An arginine on a glycine-rich loop of gluconate 5-dehydrogenase, from Myxococcota, stands out at the site studied here, where several side chains of a 125-residue nanobody gather around it.

Target sequence: MSALDAFRLDGKVALVTGGSRGIGRAIADALRDAGAEVWVTSRTAEGAERAVRGTRLKGATCDVSDAAQVEALFERVGDVDVLVCAAGLSSAGRASEVSPGEMRRMHEIHVLGALACAQRAHASMKARGGGSILLVTSVWGLAGQPGTLPYGAAKAALAHSVKVLALEWARDGVRVNGLAPGFVETAMTAEVGEPVKEKLLSRVPLRRAAEPDEMAGPALLLCSPAGSYVTGHILVADGGERAR

Starting nanobody: QVQLVESGGGLVQTGGSLRLSCAASGRTFSLYAMGWFRQAPGKEREFVSSIDVDEGYTFYANSVKGRFTISRDNAKNTVYLQMNSLKAEDTAVYYCAAGNEGLSGSRFAELWAYWGQGTQVTVSS

Predicted starting complex, target first:
């Protein structure tokens, strides 16, 4: 197998939660371009349909914080060779004003939602002799940032879960890894001149935000046979911010 | 690239109600998290409420929780703020904001990309 062939996913089924837009969509597109049959989720039927219209992606509705919807999702998709957990929500605010409800909500979406999906995928993968799970984390789960307590705490728990799940599931042929993005440009953040944006970019050695599709190569490496000896790893894609 | 126009402000008595509207034009409305902020004279602009894309998760400042309700109508490209049980402390200019998907939990004004010009709400006793 050539090194380039190792990135192919021909005949594989991939599920990308939160894959209807943003980083999740960029990952979904890359897995599809690598030959996988790719399912993406949105929290609404309209969002899922819009995301896949005119594409070769398949859409499903799922709020990952709802256990019954996760059950229904896996019943519809069936066996999964690659799972990417990118569903999520960010928040920002003063730690002194954080409510217990906001902490629970972030944990339910990012940690419990990802775990529910990972458990269902693992059962199928174990029975089929292997698979790959990617949890989209964040640099804010690896280092503290003022204003990010509920989100950062959830992402830190998720990053730790990568390690535990990888160790337990290695004997089942299931690899578990994380991708920790740094500052990623969206259509909304393309505006210039915001003091906060400029300050955040000054701490990034590459001197720019990433585009969403710059997360796709790292994800494809971890999800494909090219990553066959990589498990329990959190790959940081942050333009060098964390290297100092 | 997105224009936001607020309406529905005005003068109301303590205990009364108002409904603010924010009409959006430009890029596809359903791709934005939408929020409301307010600014009283001499104070910083403060978070009031937000709603995620696709009529998803909602967030409220503690000071308005239980009294204010945010909603959105993607067919009309409009976000609403229903304000009940109004208090004198609610007097402010109310601003509509639009932000990145995933920003709906952010209470920091500087993270929101697009803003309306504001509508005055005055609560008199």
């Amino acid at each position: 197998m050539s090194a380039l062939d190792a990135f192919r996913l021909d005949g594989k089924v991939a599920l990308v939660t939160g894959g209807s837009r943003g980083i999740g969509r960029a990952i979904a597109d890359a897995l599809r371009d690598a030959g996988a049959e790719v399912w993406v989720t949105s929290r609404t039927a309209e969002g899922a349909e819009r995301a896949v219209r005119g594409t070769r992606l398949k859409g499903a509705t799922c709020d990952v914080s709802d256990a019954a919807q996760v059950e229904a999702l896996f019943e519809r998709v069936g066996d999964v060779d690659v799972l990417v957990c990118a569903a999520g929500l960010s928040s920002a605010g003063r730690a002194s004003e954080v409510s217990p409800g906001e902490m629970r909500r972030m944990h339910e979406i990012h940690v419990l939602g990802a775990l529910a999906c990972a458990q269902r995928a693992h059962a199928s993968m174990k029975a089929r002799g292997g698979g790959s799970i990617l949890l989209v984390t964040s640099v804010w789960g690896l280092a503290g940032q003022p204003g990010t307590l509920p989100y950062g705490a959830a992402k830190a728990a998720l990053a730790h879960s990568v390690k535990v799940l990888a160790l337990e599931w290695a004997r089942d042929g299931v690899r578990v890894n994380g991708l920790a993005p740094g500052f990623v440009e969206t259509a909304m953040t393309a505006e210039v001149g915001e003091p906060v944006k400029e300050k955040l970019l000054s701490r990034v050695p590459l001197r720019r935000a990433a585009e969403p599709d710059e997360m796709a190569g790292p994800a494809l490496l971890l999800c494909s046979p090219a990553g066959s000896y990589v498990t329990g790893h959190i790959l940081v894609a942050d333009g060098g911010e964390r290297a100092r | 690239q997105v224009q936001l126009v607020e309406s529905g402000g005005g003068l109301v008595q303590t205990g009364g109600s108002l409904r603010l509207s924010c009409a959006a034009s430009g890029r596809t409305f359903s791709l934005y998290a939408m929020g409301w902020f307010r600014q009283a004279p001499g104070k910083e602009r403060e978070f009031v409420s937000s709603i995620d894309v696709d009529e998803g998760y909602t967030f409220y400042a503690n000071s308005v929780k239980g009294r204010f309700t945010i909603s959105r109508d993607n067919a009309k490209n409009t976000v609403y703020l229903q304000m009940n049980s109004l208090k004198a402390e609610d007097t402010a200019v109310y601003y509509c904001a639009a932000g990145n998907e995933g920003l709906s939990g952010s209470r920091f004004a500087e993270l929101w990309a697009y803003w309306g010009q504001g509508t005055q709400v005055t609560v008199s006793s």

The structures are computed, and each effect on binding is a judgement drawn from the modelled interface rather than a measurement. Numbering runs sequentially along each chain, not by an antibody scheme.

That arginine is the target's R21, which initially forms salt bridges with D54 in the nanobody's CDR2 and E101 in its CDR3. CDR2 also lies against the target's L89, while CDR3 follows the target loop from S90 to G93. Each step makes substitutions in the best nanobody so far, called the reference, and is compared with it.

Step 1 is L103F+Y114R, both in CDR3. L103 only grazes the target's S90, and Y114 rests on the target's M188 and E191. Predicted binding is improved, and the pair is carried forward. F103 now packs against the target's F183, R114 forms a salt bridge with E191, and the nanobody's N62 gains a hydrogen bond to the backbone of the target's E97. Both the aromatic pairing and the charge pairing plausibly help, but their contributions cannot be separated.

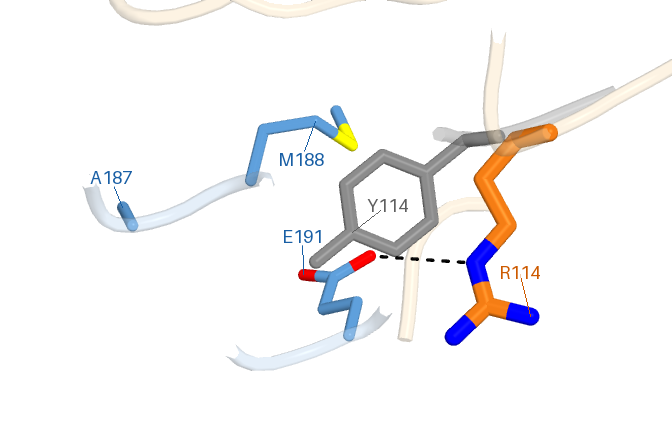
Y114R beside the target's A187, M188 and E191, with the old side chain gray, the new one orange and target residues blue. Here and below, any dashes link polar atoms that lie close in one sampled model; some don't hold up in repeat predictions, and the text doesn't count them.

Step 2, D54G+R114Y, changes two salt-bridging residues: in this reference, D54 pairs with the target's R50 and R114 with its E191. The variant ranks far lower, and the model cannot place it with confidence. The starting design already carried Y114, so suspicion falls more on losing the aspartate, though neither substitution is tested alone.

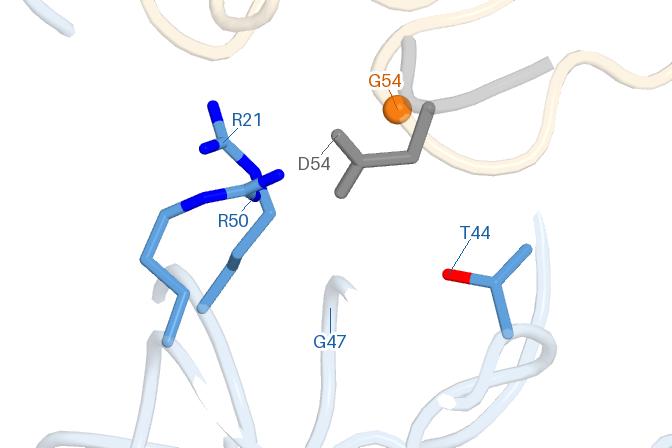
D54G, overlaid on the reference pose, near the target's R21, T44 and R50.

Step 3, F103Y, adds a hydroxyl to the ring that lies on the target's F183. Predicted binding is essentially unchanged, so F103 stays. The tyrosine only brushes the target's S90 and F183, suggesting that the position tolerates either ring and that close packing on F183 is not decisive.

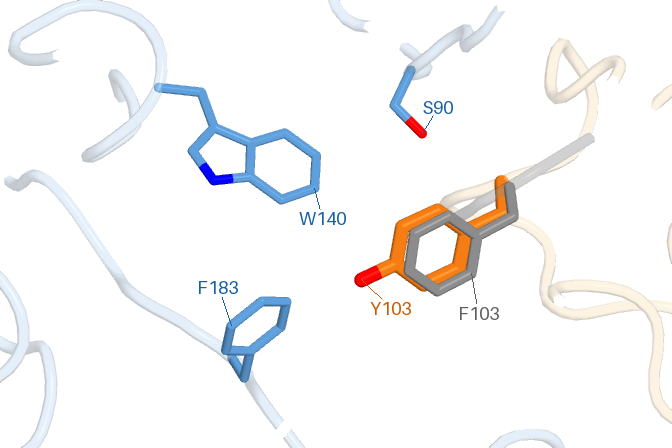
F103Y with the target's S90, W140 and F183.

In step 4, D54L+A98L replaces the partner of the target's R50 and enlarges a CDR3 alanine that hardly reaches the target's M188. Predicted binding is sharply reduced, with no reliable pose. Leucine cannot balance an arginine's charge, and a second setback involving D54 suggests that the acid matters. Crowding by L98 could also contribute.

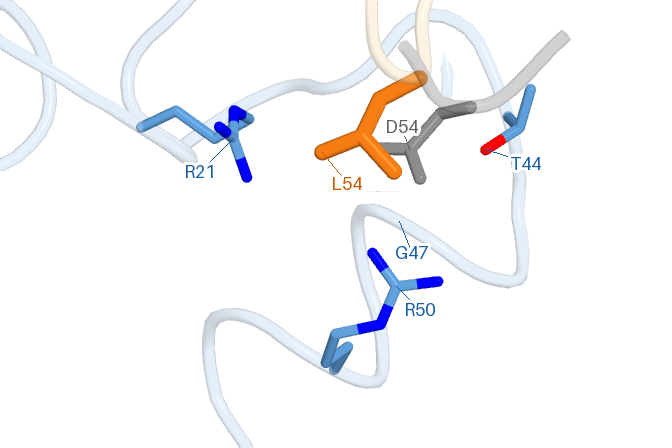
D54L, overlaid on the reference pose, near the target's R21, T44 and R50.

Step 5 is G105E, at a CDR3 glycine whose backbone hydrogen-bonds to the backbones of the target's S90 and A92. It ranks far lower, and no convincing complex emerges. Such a close approach of two main chains probably leaves little room for a side chain, and the target's nearby E102 may repel an added acid.

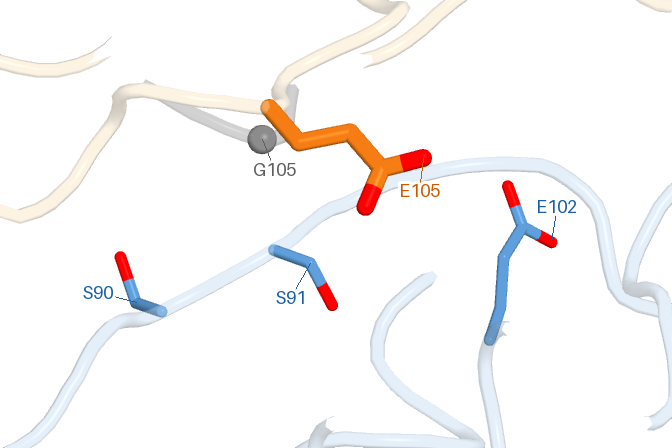
G105E beside the target's S90, S91 and E102.

Step 6, G105Y+F108Y, changes the same glycine along with CDR3's F108, which lies on the target's A92, G93 and G147. Predicted binding is again much reduced, and the pose is uncertain. Lack of space at position 105 would explain both this result and the previous one, leaving the effect of F108Y unknown.

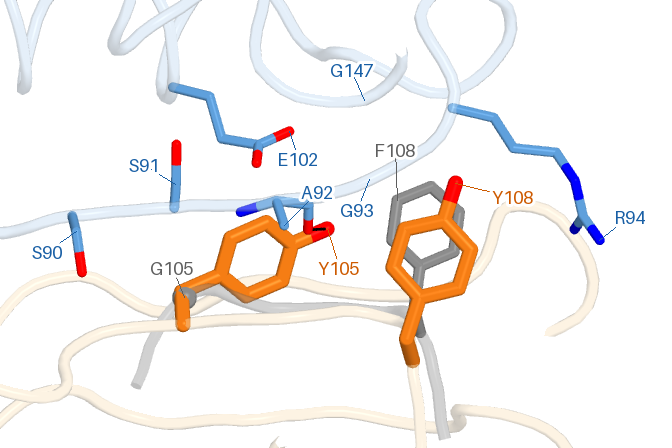
G105Y+F108Y with the target's S90 to R94, E102 and G147.

Step 7, L31I, alters a CDR1 leucine in glancing contact with the target's R21. The ranking holds about level, and L31 is retained. Isoleucine makes the same faint contact, so moving the branch of this side chain seems to matter little.

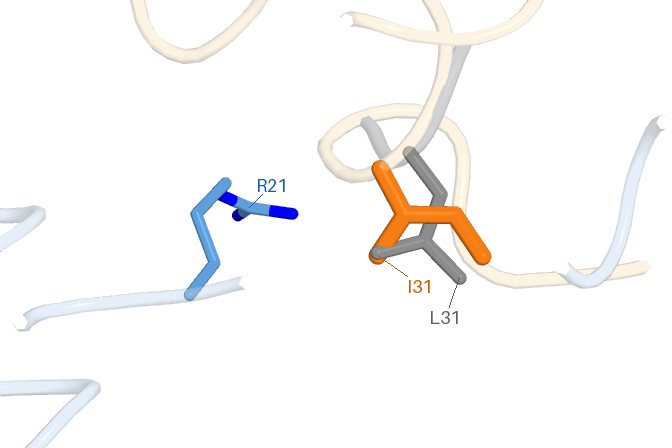
L31I next to the target's R21.

Step 8 is F59W in CDR2, where the phenylalanine sits against the target's L89 and M106. The variant ranks higher and becomes the reference. W59 keeps the packing on L89 and adds a hydrogen bond to the backbone of the target's S90. CDR3 adjusts too: its S104 and G105 gain hydrogen bonds to S90 while its G102 loses one, and its N100 no longer packs on the target's T186 and M188. Tryptophan likely suits this spot because it combines a hydrophobic face with a ring NH that can donate a hydrogen bond.

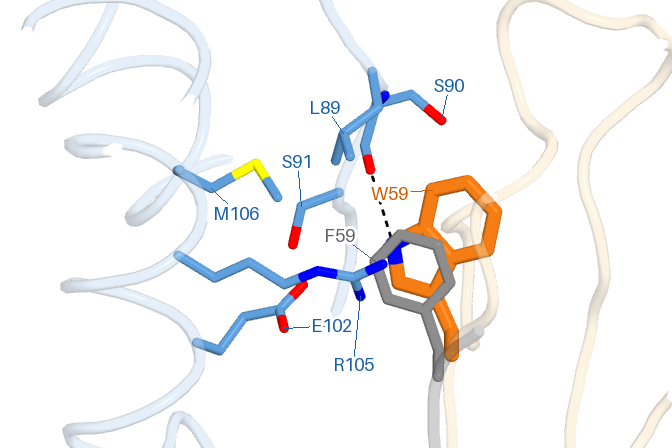
F59W among the target's L89, S90, E102 and M106.

Step 9, G99I, puts a side chain on a CDR3 glycine that scarcely meets the target's M188. Predicted binding stays about the same, and the substitution is not kept. I99 is just as distant from M188. Elsewhere, the nanobody's W59 trades its L89 and S90 contacts for the target's E102 and M106, and its N100 bonds to the M188 backbone. The gains and losses may roughly cancel.

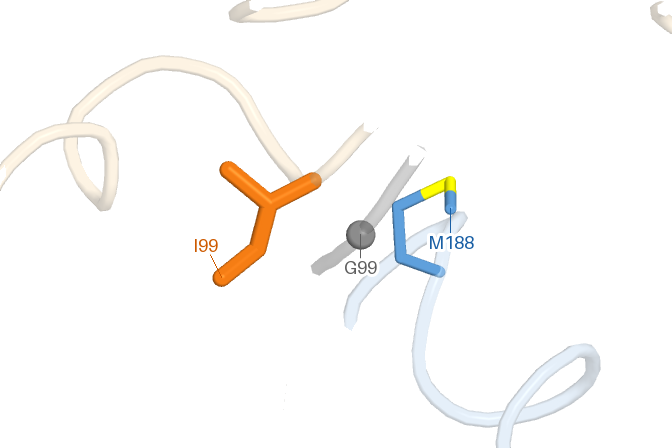
G99I near the target's M188.

Step 10 is L111W, at a CDR3 leucine with no consistent target contact. Predicted binding is greatly improved, making this the new reference. W111 packs against the target's A92, W140 and V196. The nanobody's Y32 also gains packing on the target's V192, and its N100 gains hydrogen bonds to the target's E185 and E194. The large indole apparently reaches a hydrophobic patch that leucine leaves unused, and may settle the neighbouring loops as well.

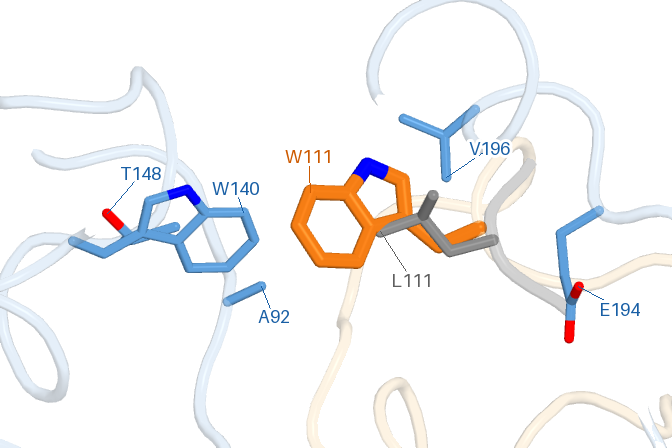
L111W with the target's A92, W140, E194 and V196.

Step 11, Y57D+W59Y, changes two CDR2 aromatics. Y57 lies across the target's R43, L89 and I109, while W59 touches L89 and bonds to the S90 backbone. The variant ranks far lower and has no dependable pose. Aspartate gives up a broad packing surface, and tyrosine lacks the indole NH, so either could be responsible.

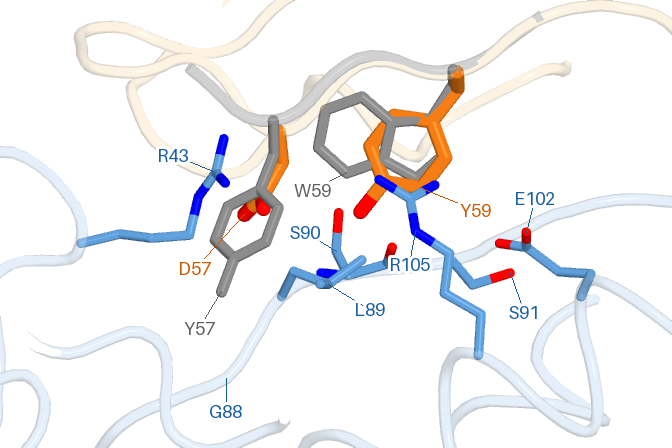
Y57D+W59Y, overlaid on the reference pose, by the target's R43, L89, S90 and R105.

Step 12 is R27H, at a CDR1 arginine that makes no lasting contact with the target. Predicted binding is strongly reduced. H27 makes none either, yet the nanobody shifts, losing the contacts of its L31, Y32 and D54 with the target's M188, V192 and R50, respectively. The local contacts do not explain this, though an indirect effect on CDR1's shape is possible.

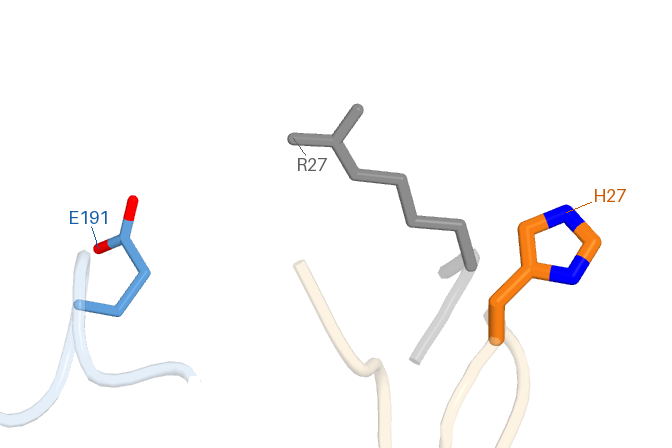
R27H shown with the target's E191.

Step 13, W59L, changes only the tryptophan that contacts the target's L89 and S90. It ranks far lower. L59 packs on the target's E102 instead, and the nanobody moves, again giving up its L31 and Y32 packing and the D54 salt bridge. Since phenylalanine is workable here and tryptophan ranks higher, the position seems to need a broad ring more than hydrophobicity alone.

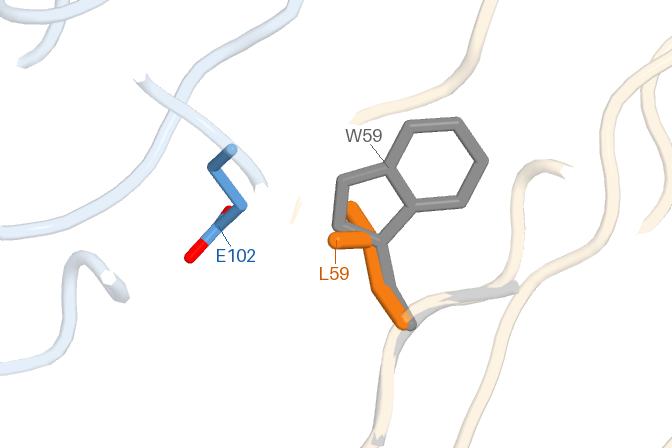
W59L near the target's E102, with the two nanobodies superimposed.

In step 14, Y32F+G105D removes the hydroxyl from a CDR1 ring on the target's V192 and replaces the glycine bonded to the target's S90 and A92. Predicted binding is heavily reduced, with no trustworthy placement. Every side chain tried at position 105 has accompanied this result, so G105D is the likelier cause, and Y32F cannot be judged separately.

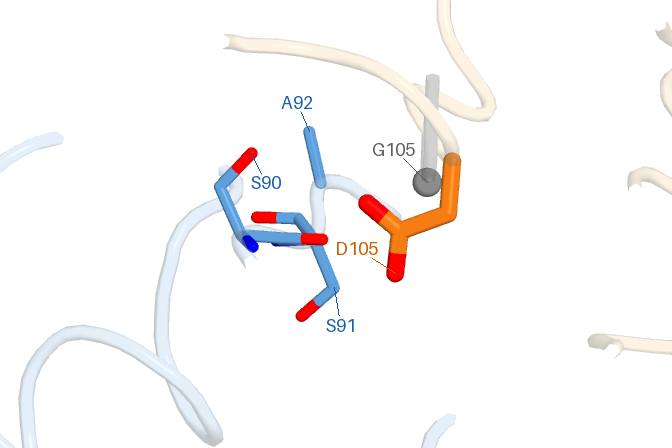
G105D beside the target's S90, S91 and A92.

Step 15 is Y57E+A98T. Y57 covers the target's R43, L89 and I109, and A98 now just skims the target's V192. This variant ranks far below the reference, and its pose is unresolved. An acid might pair with R43 but is a poor match for leucine and isoleucine. As with Y57D, however, the accompanying substitution prevents a firm attribution.

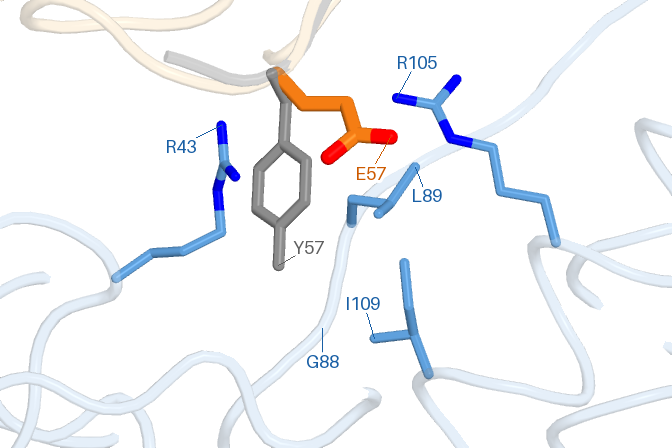
Y57E, overlaid on the reference pose, among the target's R43, L89, R105 and I109.

Step 16, E101G, removes the CDR3 side chain that forms a salt bridge with the target's R21. Predicted binding is much reduced. G101 has only a trace of contact with R21. The nanobody's F103 and N100 gain packing on the target's V192, but its W59 and N100 lose their hydrogen bonds to the target's S90 and E185. The lost charge pair is the simplest explanation, perhaps compounded by a more flexible loop.

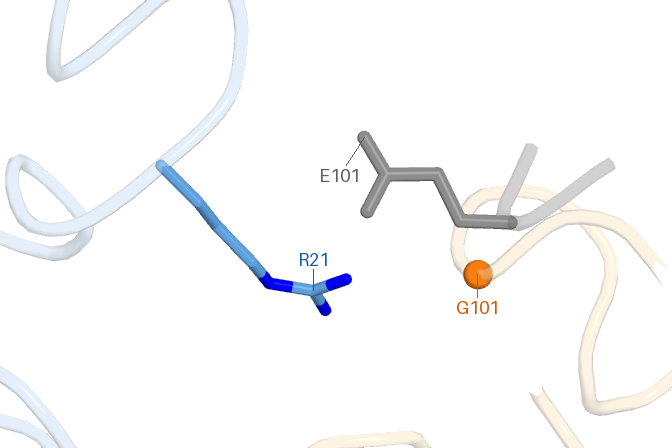
E101G facing the target's R21.

The best design is the reference from step 10, carrying F59W+L103F+L111W+Y114R. It ranks far higher than the starting nanobody, and its interface is modelled with confidence.

Final nanobody: QVQLVESGGGLVQTGGSLRLSCAASGRTFSLYAMGWFRQAPGKEREFVSSIDVDEGYTWYANSVKGRFTISRDNAKNTVYLQMNSLKAEDTAVYYCAAGNEGFSGSRFAEWWARWGQGTQVTVSS

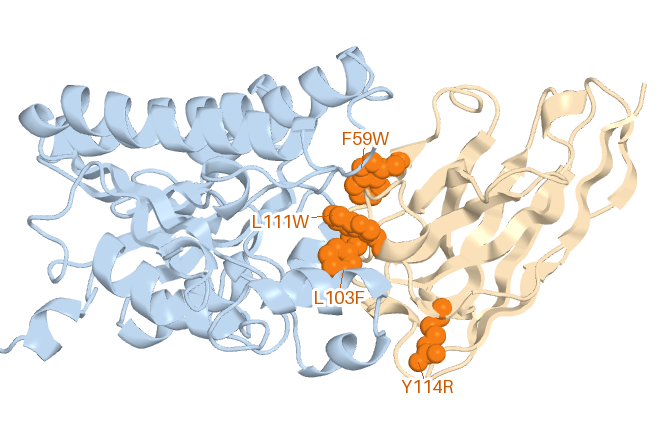
The whole final complex, with the target pale blue, the nanobody pale orange and the substituted side chains as orange spheres.

The predictions favor a binder that covers this target's hydrophobic patches with large rings. The clearest cases are W111 against the target's A92, W140 and V196, and W59 beside the target's L89 and S90. Binder position 103 accepts phenylalanine or tyrosine near the target's F183. Y57 and F108 also supply packing, though neither is tested alone. R114 arrives in a favorable pair, but its salt bridge is not evident in the final model.

The target's arginines appear to call for acids: the binder's E101 against R21 and, less certainly, its D54 against R50. Binder position 105 is best left as glycine, letting CDR3 lie backbone to backbone with the target's loop at A92. The models argue against removing those acids, shrinking the aromatics at 57 and 59, or adding a side chain at 105. They also favor keeping the binder's R27, a reminder that a residue without a steady target contact is not necessarily free to change.